# Fitting a two-helix minibinder to a MarR family regulator

This site asks a binder to cover exposed hydrophobic side chains while also accommodating the lysines, arginine and small polar residues beside them. The target was a MarR family DNA-binding transcriptional regulator from Bacteroidota, possibly just one domain of it, and the binder had 74 residues. All binding outcomes here came from predicted interfaces, and the structures were likewise computed rather than measured.

Target sequence: MESFLDQSAGYLINMTALLLKREMTGALSRNKINVTPEQWAILNRLSENSGLSQKEVAKRTFKDNANITRILDKLEKKGMVKRQMDANDRRVWKIHITKEGKRVRDQIEPLAKEILQKATHGIDPKDVQTFNAAAKKMLQNLGQ

Starting binder: SEERKREIERMMEEVFEQIEALAREALRLFNRIGEAEPGSEEARRLEARFAKTVSEFYDKVDEYDELVDEYAEQ

The predicted pose of the binder on its target:
Amino acid sequence: MESFLDQSAGYLINMTALLLKREMTGALSRNKINVTPEQWAILNRLSENSGLSQKEVAKRTFKDNANITRILDKLEKKGMVKRQMDANDRRVWKIHITKEGKRVRDQIEPLAKEILQKATHGIDPKDVQTFNAAAKKMLQNLGQ
Amino acid sequence: SEERKREIERMMEEVFEQIEALAREALRLFNRIGEAEPGSEEARRLEARFAKTVSEFYDKVDEYDELVDEYAEQ
């Protein structure tokens, strides 16, 4: 039998993720923003690092190739990203955020920051850093 | 079309209300699990209901996300 602490951590993560998803979906709905939270996450990564390959985007967002391809196709249809052949390797496609994608990402960013601040209210930033490090390690352990 | 857009907006509102209700139910179950003796029959029943509620929540989020994309195509 797994210990109480192991089960408790799993339920805490599960419930927190559910509530964060609800908050983000609600914020996008109230502001009539026509992208999904997963689409915004991709736009955010592309805004941070221009010209990522599809493989690099998938890795940074913890998505498999089929899932990331589906999301990128929808964003490209919305005019928010473009695929561009790498000048140095014609077999590699680089993903660039468009002006419209950047506009939408910037529109959502303060909403996402407000949600995170609400969720972490009263938590020492050092403890947030420790939590993030542990969560990253858990992702590595479960993805291997 | 504008009529299709309004129809999709109505569906999005209905699905979002279901998302909210499922989140509240998941939270109620989560709190009851925390009060139950770990490993007990009660805890196992609550955990099963919680897992089902969480699954339903994400199914509804997927429905909502499909409507968002459909709306954007109008």
């Amino acid at each position: 039998m797994e210990s109480f602490l192991d089960q408790s951590a799993g339920y805490l993560i599960n419930m927190t993720a559910l509530l964060l998803k609800r908050e983000m979906t609600g914020a996008l709905s109230r502001n009539k923003i026509n992208v999904t939270p997963e689409q915004w996450a991709i736009l955010n990564r592309l805004s941070e690092n221009s010209g990522l390959s599809q493989k690099e985007v998938a890795k940074r967002t913890f998505k498999d190739n089929a899932n990331i391809t589906r999301i990128l196709d929808k964003l490209e249809k919305k005019g928010m990203v473009k695929r561009q052949m790498d000048a140095n390797d014609r077999r590699v496609w680089k993903i660039h955020i468009t002006k419209e994608g950047k506009r939408v990402r910037d529109q959502i960013e303060p909403l996402a920051k407000e949600i995170l601040q609400k969720a972490t209210h009263g938590i020492d930033p050092k403890d947030v850093q420790t939590f993030n490090a542990a969560a990253k390690k858990m992702l590595q352990n479960l993805g291997q | 079309s504008e009529e299709r857009k309004r129809e999709i907006e109505r569906m999005m509102e209905e699905v979002f209300e279901q998302i909210e209700a499922l989140a509240r139910e998941a939270l109620r179950l989560f709190n009851r699990i925390g009060e139950a003796e770990p490993g007990s029959e009660e805890a196992r029943r609550l955990e099963a209901r919680f897992a089902k509620t969480v699954s339903e929540f994400y199914d509804k989020v997927d429905e909502y996300d499909e409507l968002v994309d459909e709306y954007a195509e109008q």

In the starting model, binder Ala26, Leu27, Phe30, Phe50, Val54 and Phe57 covered a patch formed by target Tyr11, Leu12, Met15 and Leu18. The binder's second helix continued past target Thr25 and a loop to a cluster of lysines. Each design was compared with the parent sequence, meaning the best one so far.

## Design 1: F16A/I33V

With F16A/I33V, predicted association was about on par with the parent sequence. Binder Phe16 had rested on target Thr25 and Gly26, whereas alanine only grazed Ser29. Val33 exchanged isoleucine's faint contact with target Tyr11 for packing on Leu5, and binder Tyr64 gained packing on target Ser29. Either the phenyl ring mattered little or these gains offset its loss. Neither mutation was kept.

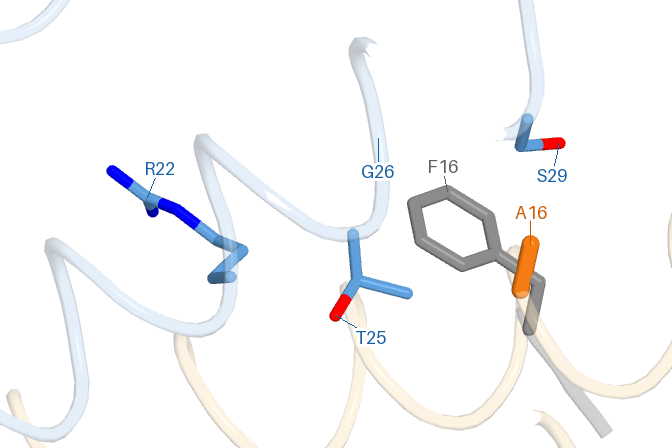
F16A beside target Arg22, Thr25, Gly26 and Ser29, with the old side chain gray, the new one orange and target residues blue. Each close-up shows one of several predicted models, with close polar atoms joined by dashes; a bond that most other predictions lack is treated as absent in the text.

## Design 2: F30M/A72F

Following F30M/A72F, predicted binding was reduced, and the pair was dropped. The binder shifted pose, and Met30 met target Phe4, Ser8 and Tyr11, where Phe30 had covered Tyr11, Leu12 and Met15. Ala72 had only brushed target Asn34 and Lys78, but Phe72 lay against Thr25, Leu28 and the Asn34–Thr36 loop. Losing one ring or adding the other could have moved the binder.

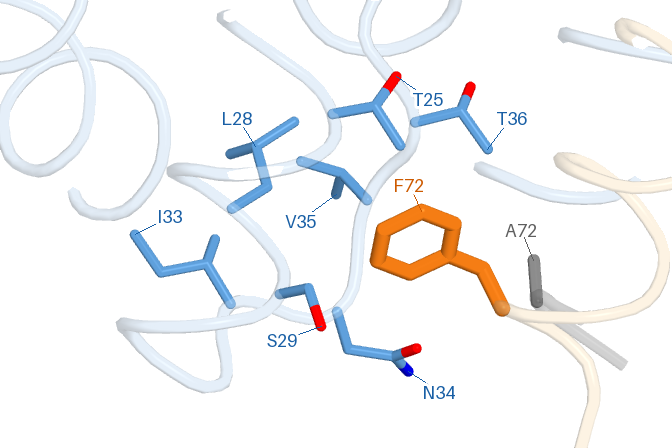
A72F near target Thr25, Leu28 and Asn34–Thr36, with the old binder laid onto the new pose.

## Design 3: D59A

D59A came out as roughly neutral for predicted affinity. Neither aspartate nor alanine made lasting contact with the target, which probably explains why removing the charge mattered so little. The parent sequence stayed.

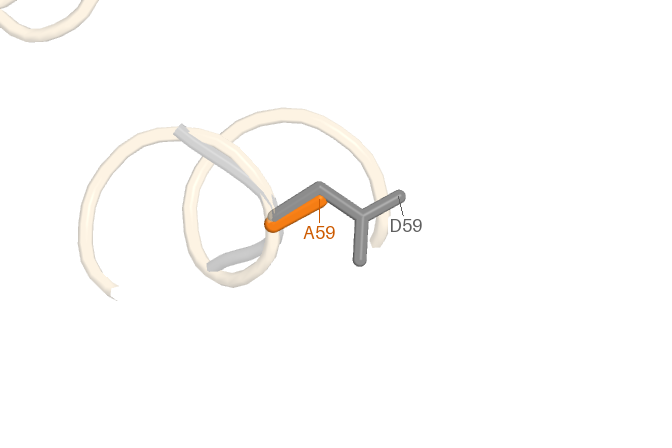
D59A, with no target residue close enough to draw.

## Design 4: Y64K/E66Q

Y64K/E66Q was expected to weaken the complex greatly and was discarded. Binder Tyr64 had packed on target Thr25 and hydrogen-bonded to Ser29, while Glu66 had hardly reached Lys74. The variant could not be placed reliably. Replacing a ring with a flexible cation beside a lysine-rich surface may have hurt, though losing the acid could also have contributed.

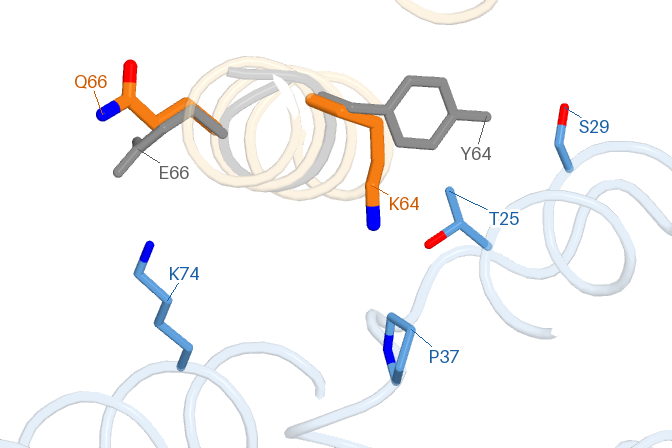
Y64K/E66Q laid onto the earlier pose, near target Thr25, Ser29, Pro37 and Lys74.

## Design 5: F30N

For the binder carrying F30N, predicted association was strongly disfavored, so Phe30 stayed. Its ring had covered target Tyr11, Leu12 and Met15, and with asparagine no dependable pose emerged. A small polar amide presumably could neither fill that space nor find hydrogen bonds to replace those it made with water.

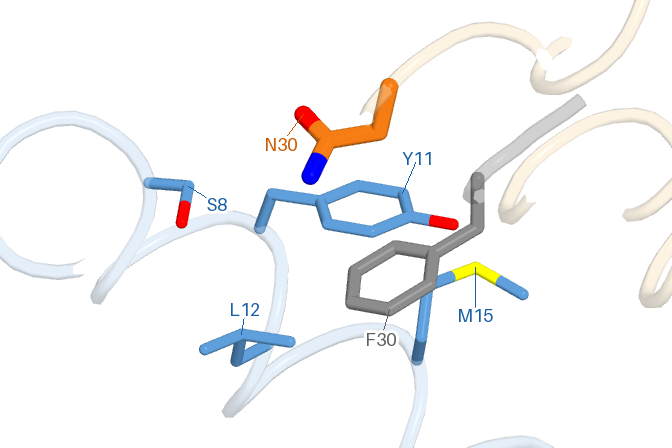
F30N among target Ser8, Tyr11, Leu12 and Met15.

## Design 6: E20Q/L27W

After E20Q/L27W, modelled binding fell sharply, and both mutations were left behind. Binder Glu20 had lain against target Arg22 and Leu27 against Met15, but the variant's placement was uncertain. Glutamine removed a negative charge near the arginine, and tryptophan may have been too bulky for leucine's space. Their effects could not be separated.

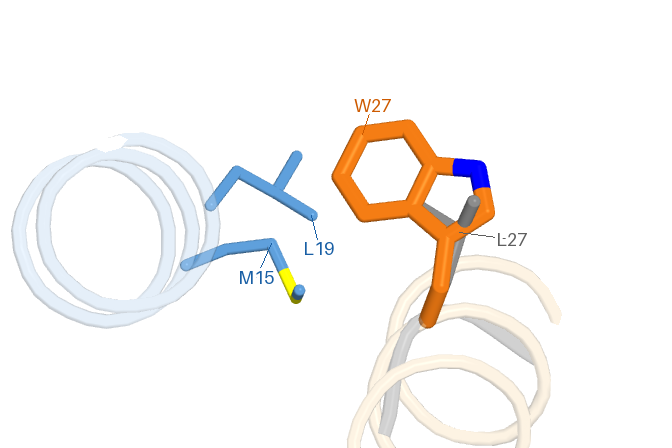
L27W laid onto the earlier pose, beside target Met15 and Leu19.

## Design 7: F16R/D69P

F16R/D69P was computed to be strongly affinity-reducing and was not kept. No convincing complex formed in the model. Binder Asp69 had hydrogen-bonded to target Gln39 and formed salt bridges with Lys74 and Lys78, none of which proline's side chain can do, and proline also disrupts helices. That seemed the likelier cause, although a charged arginine replacing Phe16 over target Thr25 and Gly26 may have added to it.

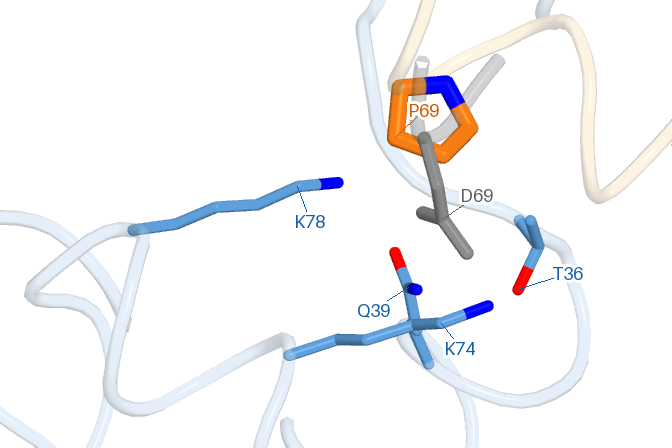
D69P near target Thr36, Gln39, Lys74 and Lys78.

## Design 8: F16A/F57H

F16A/F57H was predicted to loosen the complex severely, so the parent sequence remained. Binder Phe57 had packed on target Leu18, Lys21 and Arg22, and the variant had no trustworthy pose. Since F16A had been tolerated in design 1, albeit alongside I33V, suspicion fell on histidine. Its smaller, more polar ring may suit the leucine and the aliphatic stems of the basic residues poorly.

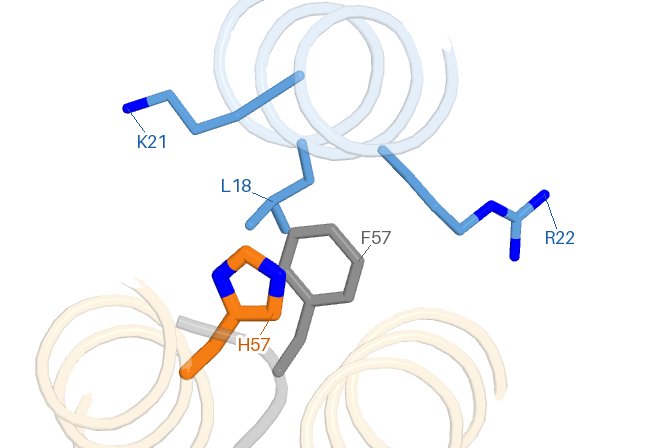
F57H against target Leu18, Lys21 and Arg22.

## Design 9: E47R/Y64F

With E47R/Y64F, modelled association was far less favorable than in the parent sequence, and the pair was rejected. The binding geometry was left unresolved. Binder Glu47 had packed on target Tyr11, and arginine reversed its charge, while Phe64 lacked the hydroxyl that tyrosine could offer target Ser29. Either change might have been responsible.

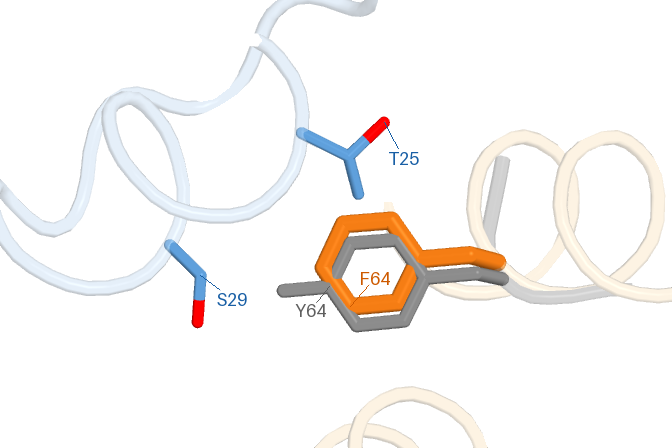
Y64F laid onto the earlier pose, beside target Thr25 and Ser29.

## Design 10: F16S/D65Q

Following F16S/D65Q, predicted binding dropped steeply, and neither mutation was retained. Serine removed the ring that had covered target Thr25 and Gly26, and glutamine replaced the short acid that had rested on Thr36 with a longer, neutral side chain. With no reliable pose, the contacts could not explain so large a loss.

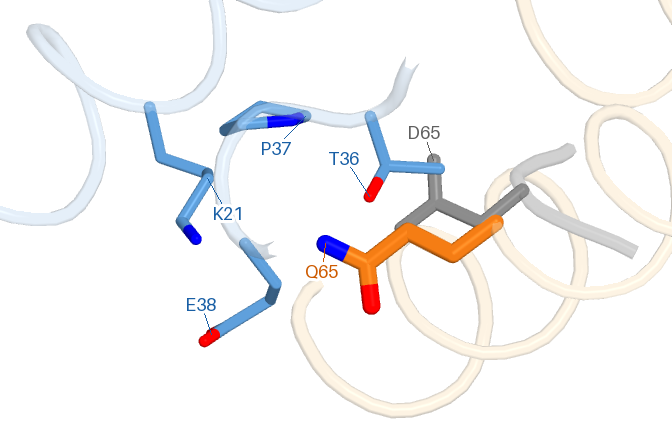
D65Q near target Lys21, Thr36, Pro37 and Glu38.

## Design 11: Y64H

Y64H was strongly affinity-enhancing in the prediction and became the new parent sequence. His64 kept tyrosine's packing on target Thr25 but lost the hydrogen bond to Ser29, while binder Phe16 gained packing on target Arg22. These modest changes hardly accounted for the size of the gain. Perhaps a compact polar ring let the helices settle better, a combination that neither lysine nor phenylalanine had offered.

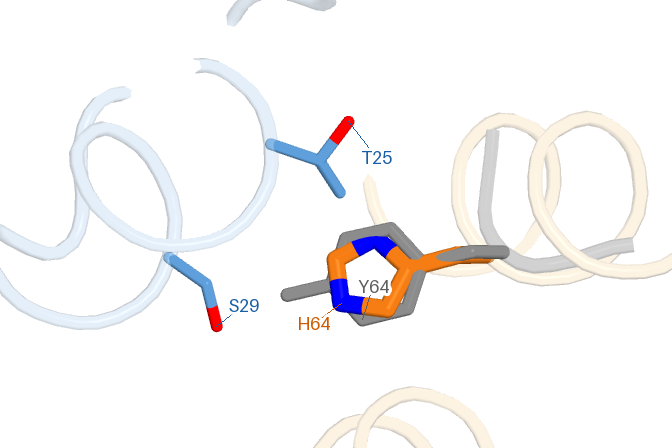
Y64H beside target Thr25 and Ser29.

## Design 12: E20D/D59A

E20D/D59A was expected to strengthen the complex, and both mutations joined Y64H in the parent sequence. Glu20 had by then only skimmed target Arg22, whereas the shorter Asp20 packed against it and formed a salt bridge. Binder Ala23 also met Arg22, Glu9 reached target Lys32, and His64 hydrogen-bonded to Ser29. Position 59 still had no steady contact, and D59A alone had been about neutral earlier, so E20D probably supplied the gain.

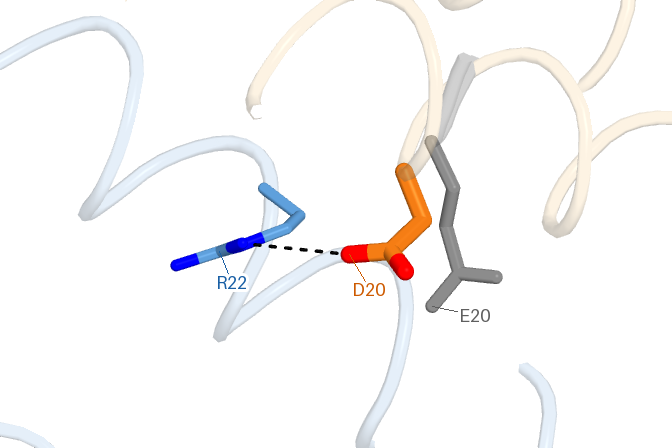
E20D next to target Arg22.

## Design 13: M12Q

For the binder carrying M12Q, predicted association roughly matched the parent sequence, which was retained. Methionine and glutamine both only grazed target Ser29. Binder Glu9 gained a salt bridge to target Lys32 and Ile33 packed on Leu5, while His64 lost its contacts with Ser29 and Tyr71 left Lys32. These peripheral changes may have cancelled out.

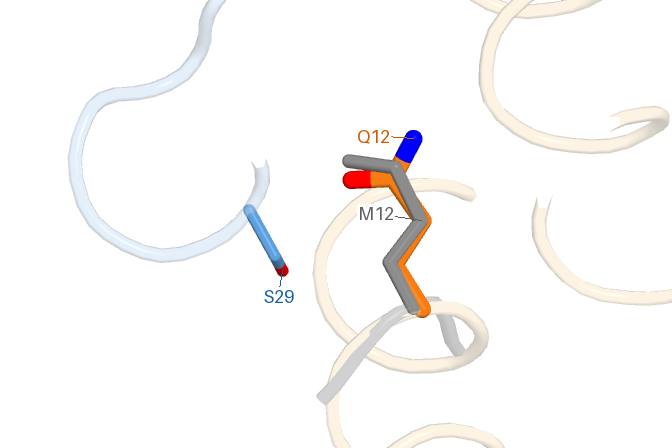
M12Q near target Ser29.

## Design 14: F16Y

After F16Y, modelled binding was essentially unaltered, and phenylalanine stayed. Tyr16 preserved the packing on target Arg22, Thr25 and Gly26 and added a hydrogen bond to the Arg22 backbone. That bond may only have repaid the cost of taking the hydroxyl out of water.

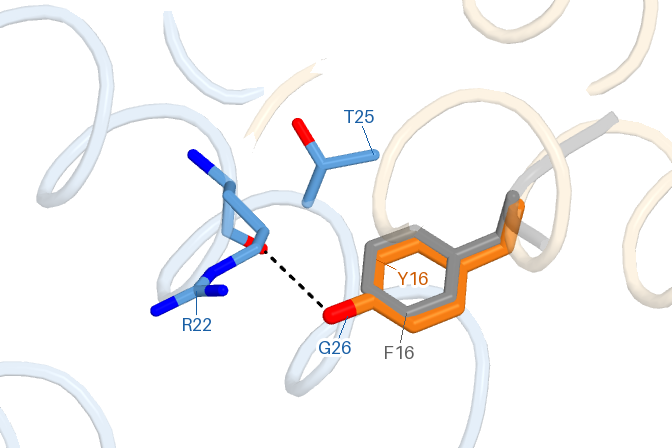
F16Y against target Arg22, Thr25 and Gly26.

## Design 15: E13S

E13S was computed to be about affinity-neutral and was not adopted. Both side chains made only marginal contact with target Ser29, suggesting that this edge position contributed little. Binder Ala72 lost its packing on target Asn34 at no evident cost.

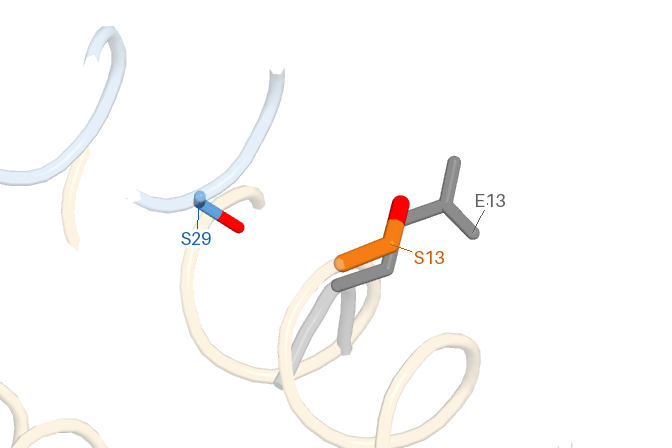
E13S near target Ser29.

## Design 16: A23Q

A23Q was predicted to weaken the complex and was set aside. Ala23 had sat against target Arg22, whereas glutamine reached Leu18 and Leu19. Binder Tyr58 gained packing on target Lys21, but Glu9 lost Lys32 and His64 lost Ser29. A longer, polar side chain pressed against leucines probably fitted poorly and nudged the helices out of place.

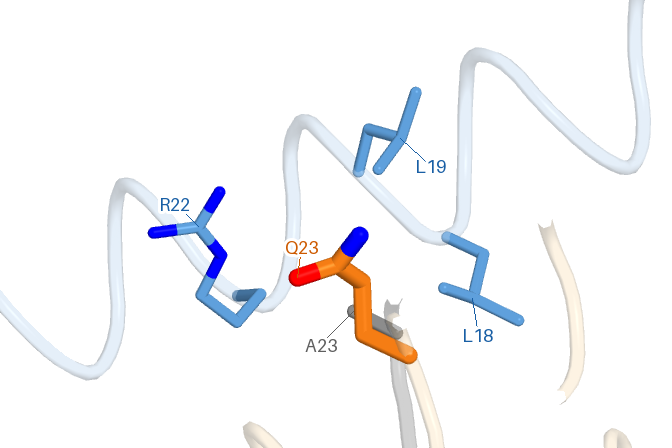
A23Q among target Leu18, Leu19 and Arg22.

## What the predictions favor

The best binder was design 12, carrying E20D/D59A/Y64H. Its modelled interface was confident, and its predicted binding was far better than that of the starting design.

Final binder: SEERKREIERMMEEVFEQIDALAREALRLFNRIGEAEPGSEEARRLEARFAKTVSEFYAKVDEHDELVDEYAEQ

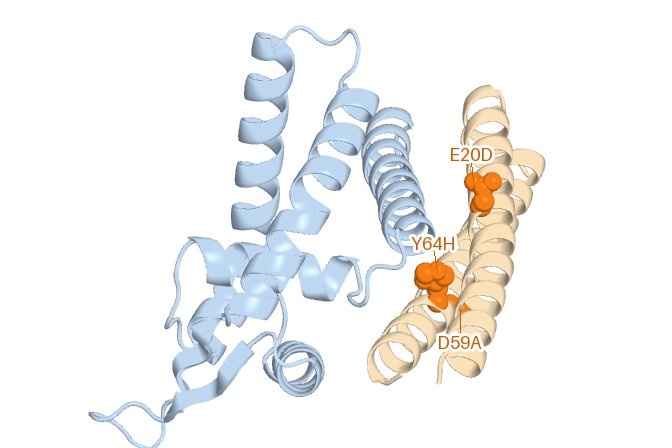
The final complex, with the target pale blue, the binder pale orange and side chains that differ from the start as orange spheres.

The predictions favored a hydrophobic center, with binder Phe30 and Phe50 on target Tyr11 and Met15, Leu27 on Met15, and Val54 and Phe57 on Leu18. Phe30 had the most direct support, while Phe50 and Val54 went untested. Around that center, they favored a small residue at binder position 23, aspartate at 20 facing target Arg22, and histidine at 64 over Thr25. Binder Asp69 and Glu73 complemented target Lys74, Lys77 and Lys78, though neither was tested alone. Binder positions 12, 13 and 59 were tolerant, and 16 accepted either phenylalanine or tyrosine.

The clearest things to avoid were a small polar residue at binder position 30 and a long polar one at 23. Paired mutations also cast doubt on tryptophan at 27, histidine at 57 and proline at 69.